# A minibinder against PhnH

The target was the phosphonate C-P lyase system protein PhnH from Pseudomonadota.

Target sequence: MKHECIWLADVQQRVFRELVEAFSRPGEVRDLTPWLDGATAQRAVLATLMDGETTLADPHARLGAADWPLLQARIGTAEDARYVVADGRRAPGFEPALGTLESPESGATLLIEVAAVGSGPLALELAGPGIDGPGIDGRRELRLDGLHPDWLLRRADWTAGFPLGVDILFTDATRIVALPRTTRAAPMGNPPT

Starting minibinder: SEEYEEMIEELKKLLEEVDDDDEFLKDLIEDMIDKMKEMGENPLVLIIFDFFIRFVKRKMRRR

Co-folded model of the target and the binder:
């Protein structure tokens, strides 16, 4: 019986370095394929970030009973957990923790799986810090496939009271991209003719 | 700001506490200090710092 590589300490350190880069450059797509060995990107991110001191909510039943002992996270509700794992094709159906003024970093991080990161019919114009490099404001296009439209509608409300808000990591099977609360995001549509 | 300087000092303290032979974790912390200096007092620093510190402290507890 094979043991997944994503639980190896050296793999988790590599995935973690990719996560730091993704959040430092919002909207930049990063490919985790070298570290996955058949696991999904969402699973690798969970394996990297979860421990016994973190709370994780699974409102869309992404995880089975066998996953929880491996992750070792404390089970939380979607409304109070520090991490929420979600299926992007479904509407959120919850209101996440937004943090406090004393500890804005306690707002939830949403790990949202989509069908494709970097391609697809949804085009977003992103603007904000880090897009053109660490500490550098910029603009960038991000394409996604398989994201229920309520996610962006609710995100607009969740991040309206900066510094409170949530941070999003989108994953597909192999790729990640970050959309932290600091990033302004607007659909780039073709208006009807 | 005082909050930003405290974050840098916490990373420097962790760097001193990492096992001398754990080159990957030492490099990770040094790169994070450099990244924070490049980013300056940028709101992204707060987000990244939180999950960075949690990850590093977890890895330091493992033996």

All structures and outcomes here were computed, and none of these judgments of interface quality was checked by experiment.

## The start of helix 3 and its neighbors

The first variant changed the binder's leucine 44 to isoleucine and isoleucine 47 to aspartate, and it ranked lower than the starting design. In helix 3, Leu44 had rested against the target's Pro26, Pro129 and Pro180; isoleucine missed Pro180. Ile47 had packed against the target's Phe23 and Asp167, whereas aspartate gave up that packing and set one negative charge beside another, a likely source of repulsion.

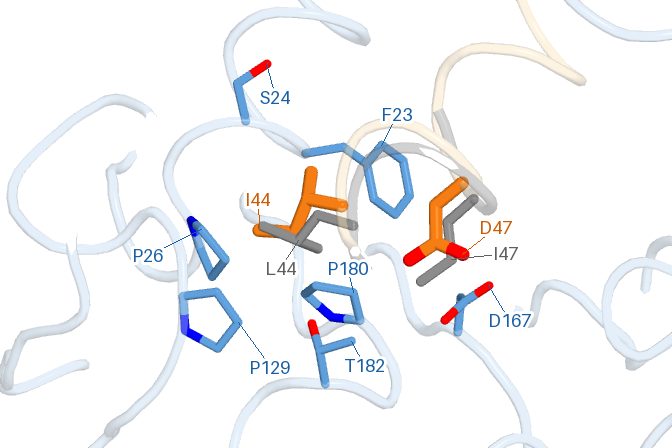
Leucine 44 to isoleucine and isoleucine 47 to aspartate near the target's Phe23, Pro180 and Asp167, with old side chains gray, new ones orange and target residues blue. In every panel, a dashed line is a polar contact in that particular model; a bond that most other predictions lack is treated as absent in the text.

Changing lysine 35 to glutamine and leucine 44 to alanine brought a large predicted loss. In helix 2, Gln35 hydrogen-bonded to the target's Glu21 and Ser24 but lacked lysine's salt bridge to Glu21. Ala44 fell short of all three target prolines and only grazed Thr182. Either substitution could have been costly.

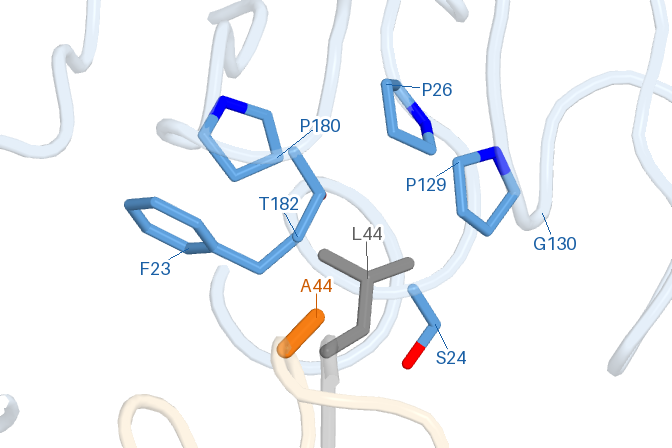
Leucine 44 to alanine, with the target's Pro26, Pro129, Pro180 and Thr182.

Leucine 44 to isoleucine, now paired with arginine 61 to histidine, ranked about level with the start. Ile44 traded the target's Pro180 for Thr182, and His61, near the end of helix 3, lost arginine's salt bridge to the target's Glu53. Since isoleucine was tolerated here, Asp47 probably explained the first variant's loss.

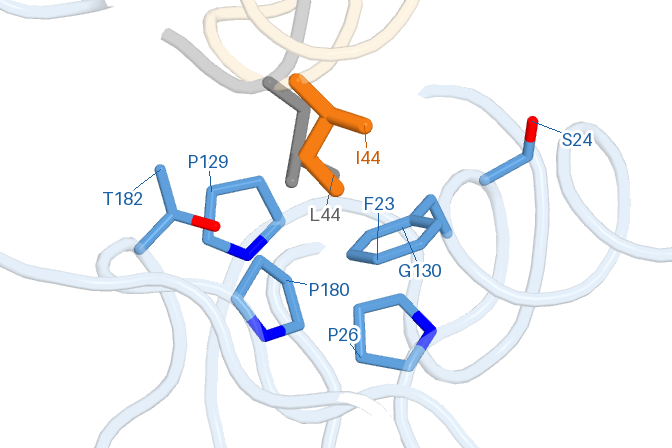
Leucine 44 to isoleucine among the target's Pro26, Pro129, Pro180 and Thr182.

Phenylalanine 52 to leucine with arginine 61 to tyrosine left the ranking essentially unchanged. Leu52, midway along helix 3, still packed against the target's Phe16, suggesting that no aromatic ring was needed. Tyr61 made no lasting contact, so the salt bridge to the target's Glu53 again looked dispensable.

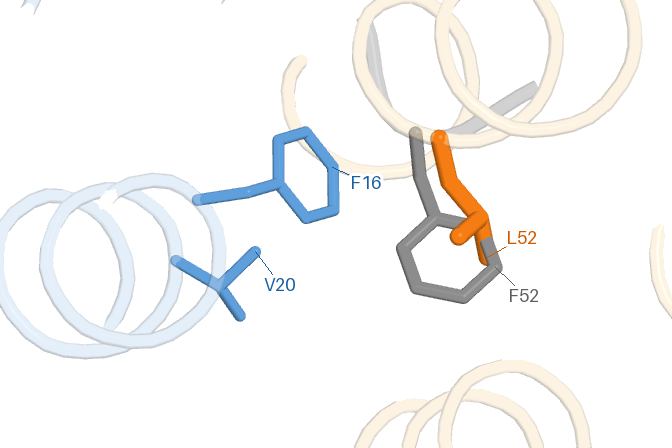
Phenylalanine 52 to leucine beside the target's Phe16 and Val20.

The variant with lysine 35 to threonine and leucine 44 to proline was far inferior by the score. Its placement on the target was too uncertain for contacts to be read. Threonine could not have supplied lysine's charge, and proline may have disturbed the start of helix 3.

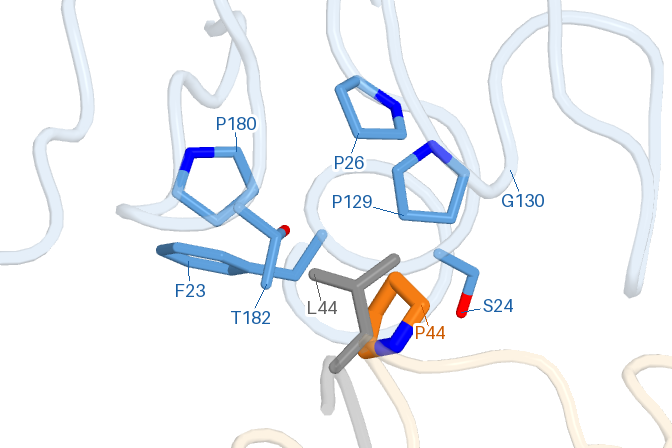
Leucine 44 to proline, with the target's Pro26, Pro129 and Pro180.

Substituting leucine 44 to threonine and arginine 61 to lysine produced a predicted loss. Thr44 touched the target's Phe23 and Pro180 and hydrogen-bonded to Thr182, but left Pro26 and Pro129. Lys61 had no stable partner. Earlier changes at 61 had seemed harmless, so the small, polar threonine was the likelier cause. The starting design remained the best design so far.

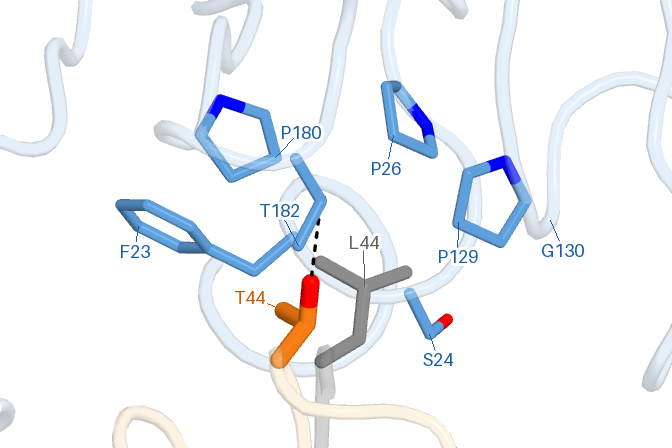
Leucine 44 to threonine near the target's Phe23, Pro180 and Thr182.

## Along helix 3 and the loop before it

With asparagine 42 to aspartate and arginine 58 to lysine, the design ranked higher, and both substitutions were carried forward. Late in helix 3, Arg58 had hydrogen-bonded to the target's backbone at Thr48 and Met50. Lysine kept those bonds and added Ala47, plausibly because its compact charged tip fitted among the carbonyl oxygens. Asp42, in the loop, brushed the target's Gly130 and Pro134 as well as Pro129 and Gly135. Neither substitution was tested alone.

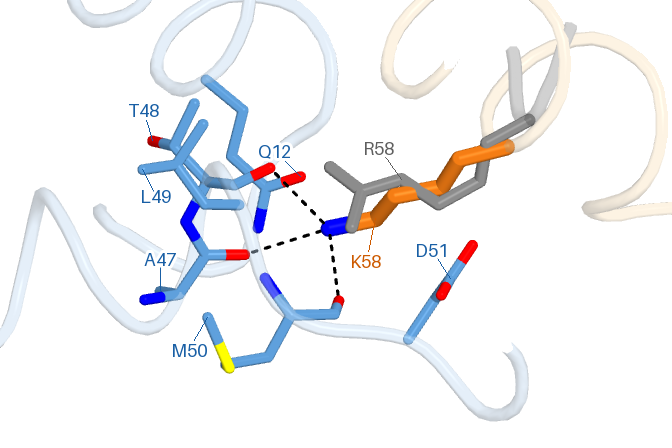
Arginine 58 to lysine beside the target's Ala47, Thr48, Met50 and Asp51.

Proline 43 to tyrosine together with phenylalanine 51 to aspartate was inferior by the score to the best design so far. Tyr43 reached further than proline, meeting the target's Pro104, Phe162, Pro163 and Arg181. Asp51 formed a salt bridge with the target's Arg82 and a hydrogen bond to Tyr83, but abandoned phenylalanine's packing against Phe16 and Phe23. The new contacts may not have repaid the cost of placing a charge at a hydrophobic site.

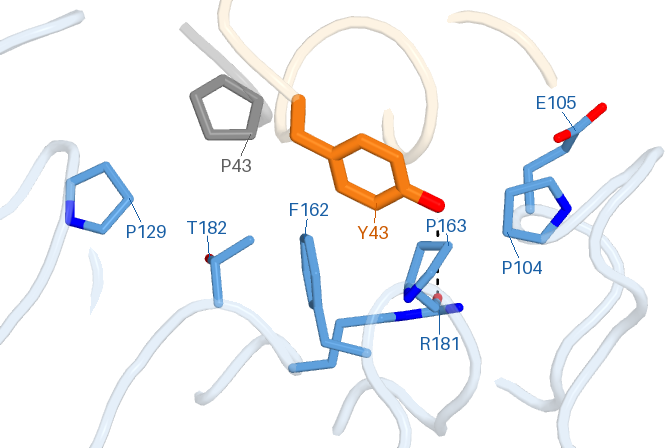
Proline 43 to tyrosine, with the target's Pro104, Phe162, Pro163 and Arg181.

A predicted gain followed lysine 35 to arginine and phenylalanine 51 to methionine, making this variant the best design so far. Met51 kept the target's Phe16 and Phe23 while exchanging Tyr83 and Thr109 for Leu19, Val20 and Leu49. Its flexible chain may have followed this nonpolar surface more closely than a rigid ring. Arg35 preserved the salt bridge to the target's Glu21 and added contacts with Val20 and Ser24, so it could have shared the credit.

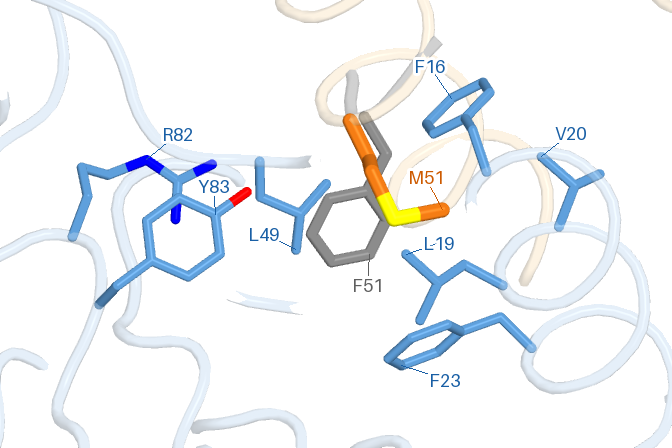
Phenylalanine 51 to methionine among the target's Phe16, Leu19, Val20, Phe23 and Leu49.

Leucine 46 to tyrosine and arginine 61 to asparagine gave no clear gain or loss and were not kept. Leu46 had leaned on the target's Glu105, and Arg61 had formed salt bridges with Asp51 and Glu53. Neither replacement held a contact, suggesting that these interactions contributed little.

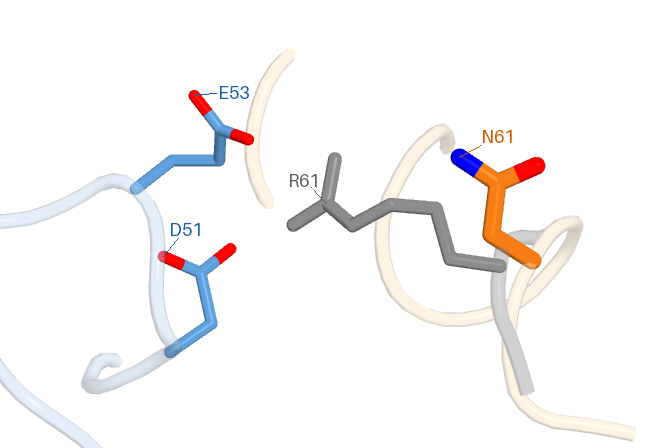
Arginine 61 to asparagine near the target's Asp51 and Glu53.

## Where helices 2 and 3 meet the target

The next variant combined methionine 39 to glutamate, leucine 44 to phenylalanine and phenylalanine 52 to leucine, and it ranked lower. Glu39, in helix 2, packed against the target's Pro134, which methionine had only skimmed, and Leu52 retained the target's Phe16. Phe44, however, made only glancing contacts where leucine had fitted against the target's Ser24 and three prolines. The ring was probably a poor fit, though a cost from Glu39 could not be excluded.

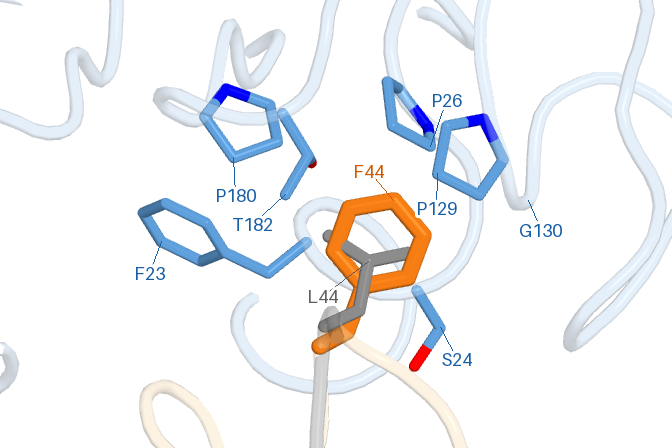
Leucine 44 to phenylalanine, with the target's Ser24, Pro26, Pro129 and Pro180.

Phenylalanine 24 to alanine, arginine 35 to lysine and phenylalanine 52 to threonine were together superior by the score, and all were carried forward. Ala24, in helix 2, replaced ring packing on the target's Gln13 with a backbone hydrogen bond to it. Lys35 kept arginine's contacts, though it lay near the target's like-charged Arg25, and Thr52 scarcely reached the target's Phe16. Removing two bulky rings may have let helix 2 settle closer, since the binder's Leu28, Asp31 and Met32 gained packing on the target's Gln13, Arg17 and Phe16, respectively.

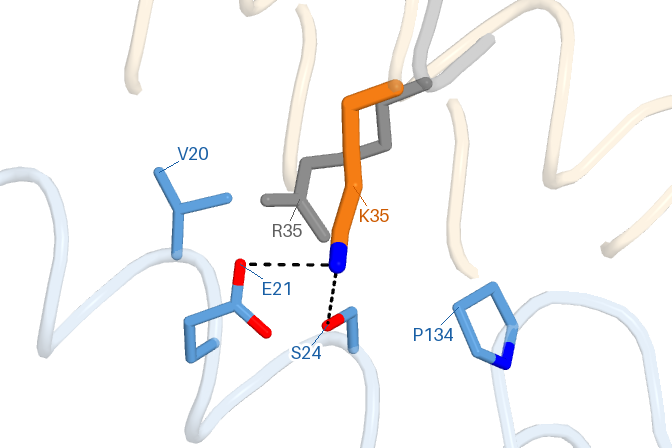
Arginine 35 to lysine beside the target's Val20, Glu21 and Ser24.

The ranking hardly moved with methionine 39 to leucine and arginine 62 to asparagine, so neither was adopted. Leu39 held the target's Pro134 but lost Ser24, and Asn62, near the binder's C-terminus, gave up a faint contact with the target's Gln12. Both positions appeared tolerant.

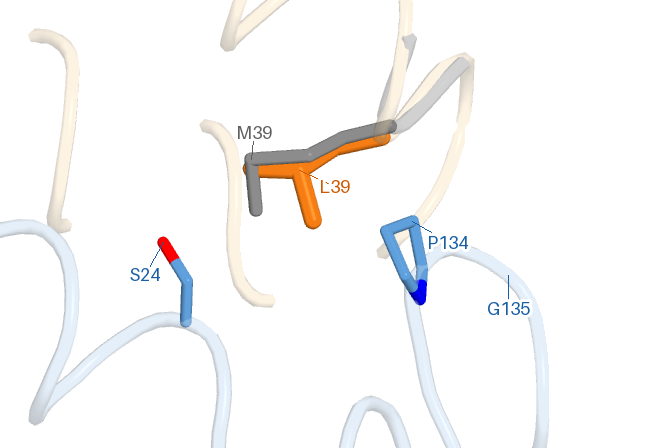
Methionine 39 to leucine near the target's Ser24, Pro134 and Gly135.

Changing aspartate 19 to proline, isoleucine 47 to lysine and lysine 59 to glutamine caused a large predicted loss. Loop position 19 had no steady target contact either way, and Gln59 hydrogen-bonded to the target's Ala9 backbone instead of Gln12. Lys47 gained a salt bridge with the target's Asp167 and several hydrogen bonds, but left Phe23 and approached the positive Arg181. The binder also shifted, pulling its Ala24 and Leu28 off the target's Gln13. As with aspartate, a charge at 47 seemed unwelcome, although the other substitutions may have contributed.

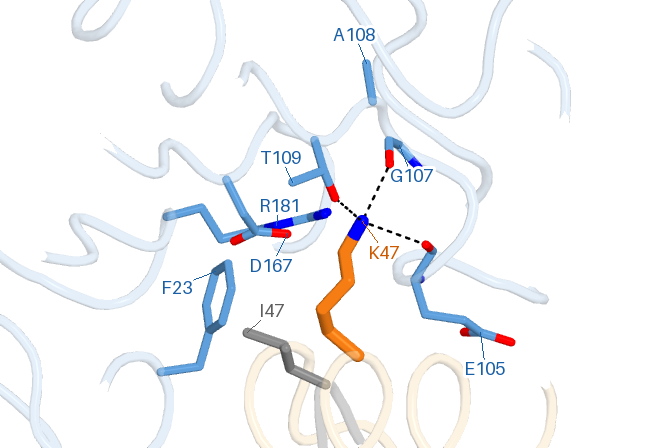
Isoleucine 47 to lysine, with the target's Phe23, Glu105, Asp167 and Arg181.

Phenylalanine 55 to valine with lysine 58 to asparagine ranked below the best design so far. In helix 3, Phe55 had spanned the target's Gln12, Gln13, Phe16 and Thr48, of which valine reached only Phe16. Asn58 still touched the target's Asp51 but lost lysine's hydrogen bonds to the target backbone. Both side chains were probably too short.

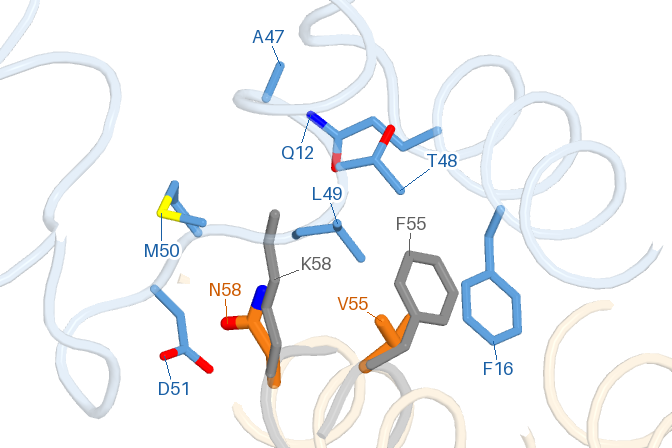
Phenylalanine 55 to valine and lysine 58 to asparagine near the target's Gln12, Phe16, Thr48 and Met50.

Lysine 26 to arginine and isoleucine 48 to valine made no appreciable difference to the ranking and were left out. Position 26, in helix 2, stayed clear of the target. Val48 packed against the target's Val20 as isoleucine had, so the extra carbon seemed unnecessary.

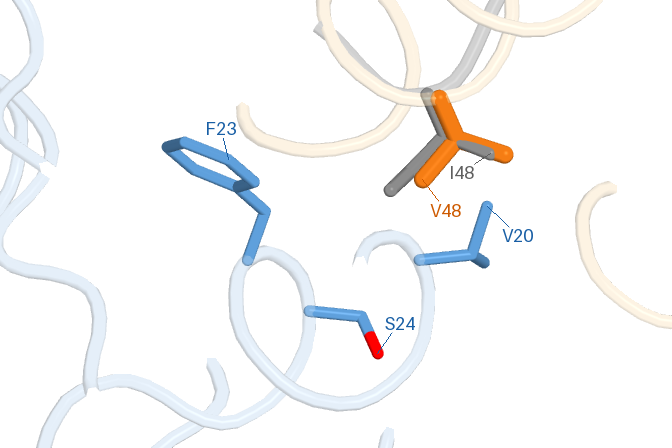
Isoleucine 48 to valine beside the target's Val20, Phe23 and Ser24.

## The interface as a whole

The best design overall ranked far higher than the start and had a confidently predicted interface. It carried Ala24, Asp42, Met51, Thr52 and Lys58, with position 35 back at its original lysine.

Final minibinder: SEEYEEMIEELKKLLEEVDDDDEALKDLIEDMIDKMKEMGEDPLVLIIFDMTIRFVKKKMRRR

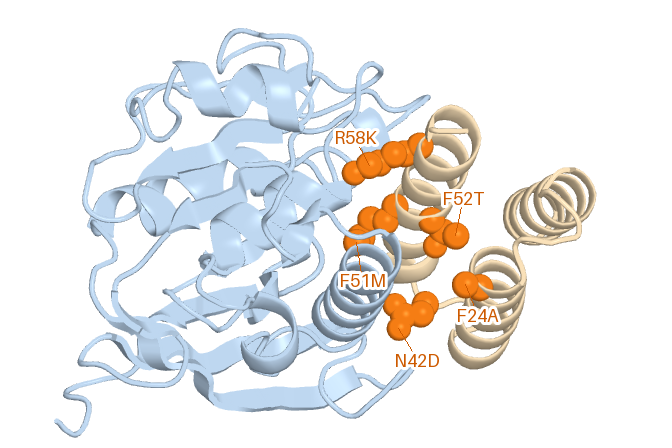
The final complex, with the target pale blue, the binder pale orange and side chains that differ from the start as orange spheres.

The predictions favored hydrophobic coverage of the target's Phe16, Leu19, Val20 and Phe23, supplied by the binder's Leu28, Met32, Ile47, Ile48, Met51 and Phe55. Binder position 44 suited leucine or isoleucine against the target's prolines, while small side chains at 24 and 52 did well in combination. Among polar contacts, the favored designs had lysine or arginine at 35 facing the target's Glu21, and lysine at 58 reaching the target backbone at Ala47, Thr48 and Met50. Binder positions 46 and 61 seemed to matter little.

Because substitutions came in groups, the warnings were inferences too. The predictions disfavored variants with small, polar or aromatic residues or proline at 44, variants with both 55 and 58 shortened, and variants with a charge at 47 or 51, even when that charge made a new salt bridge.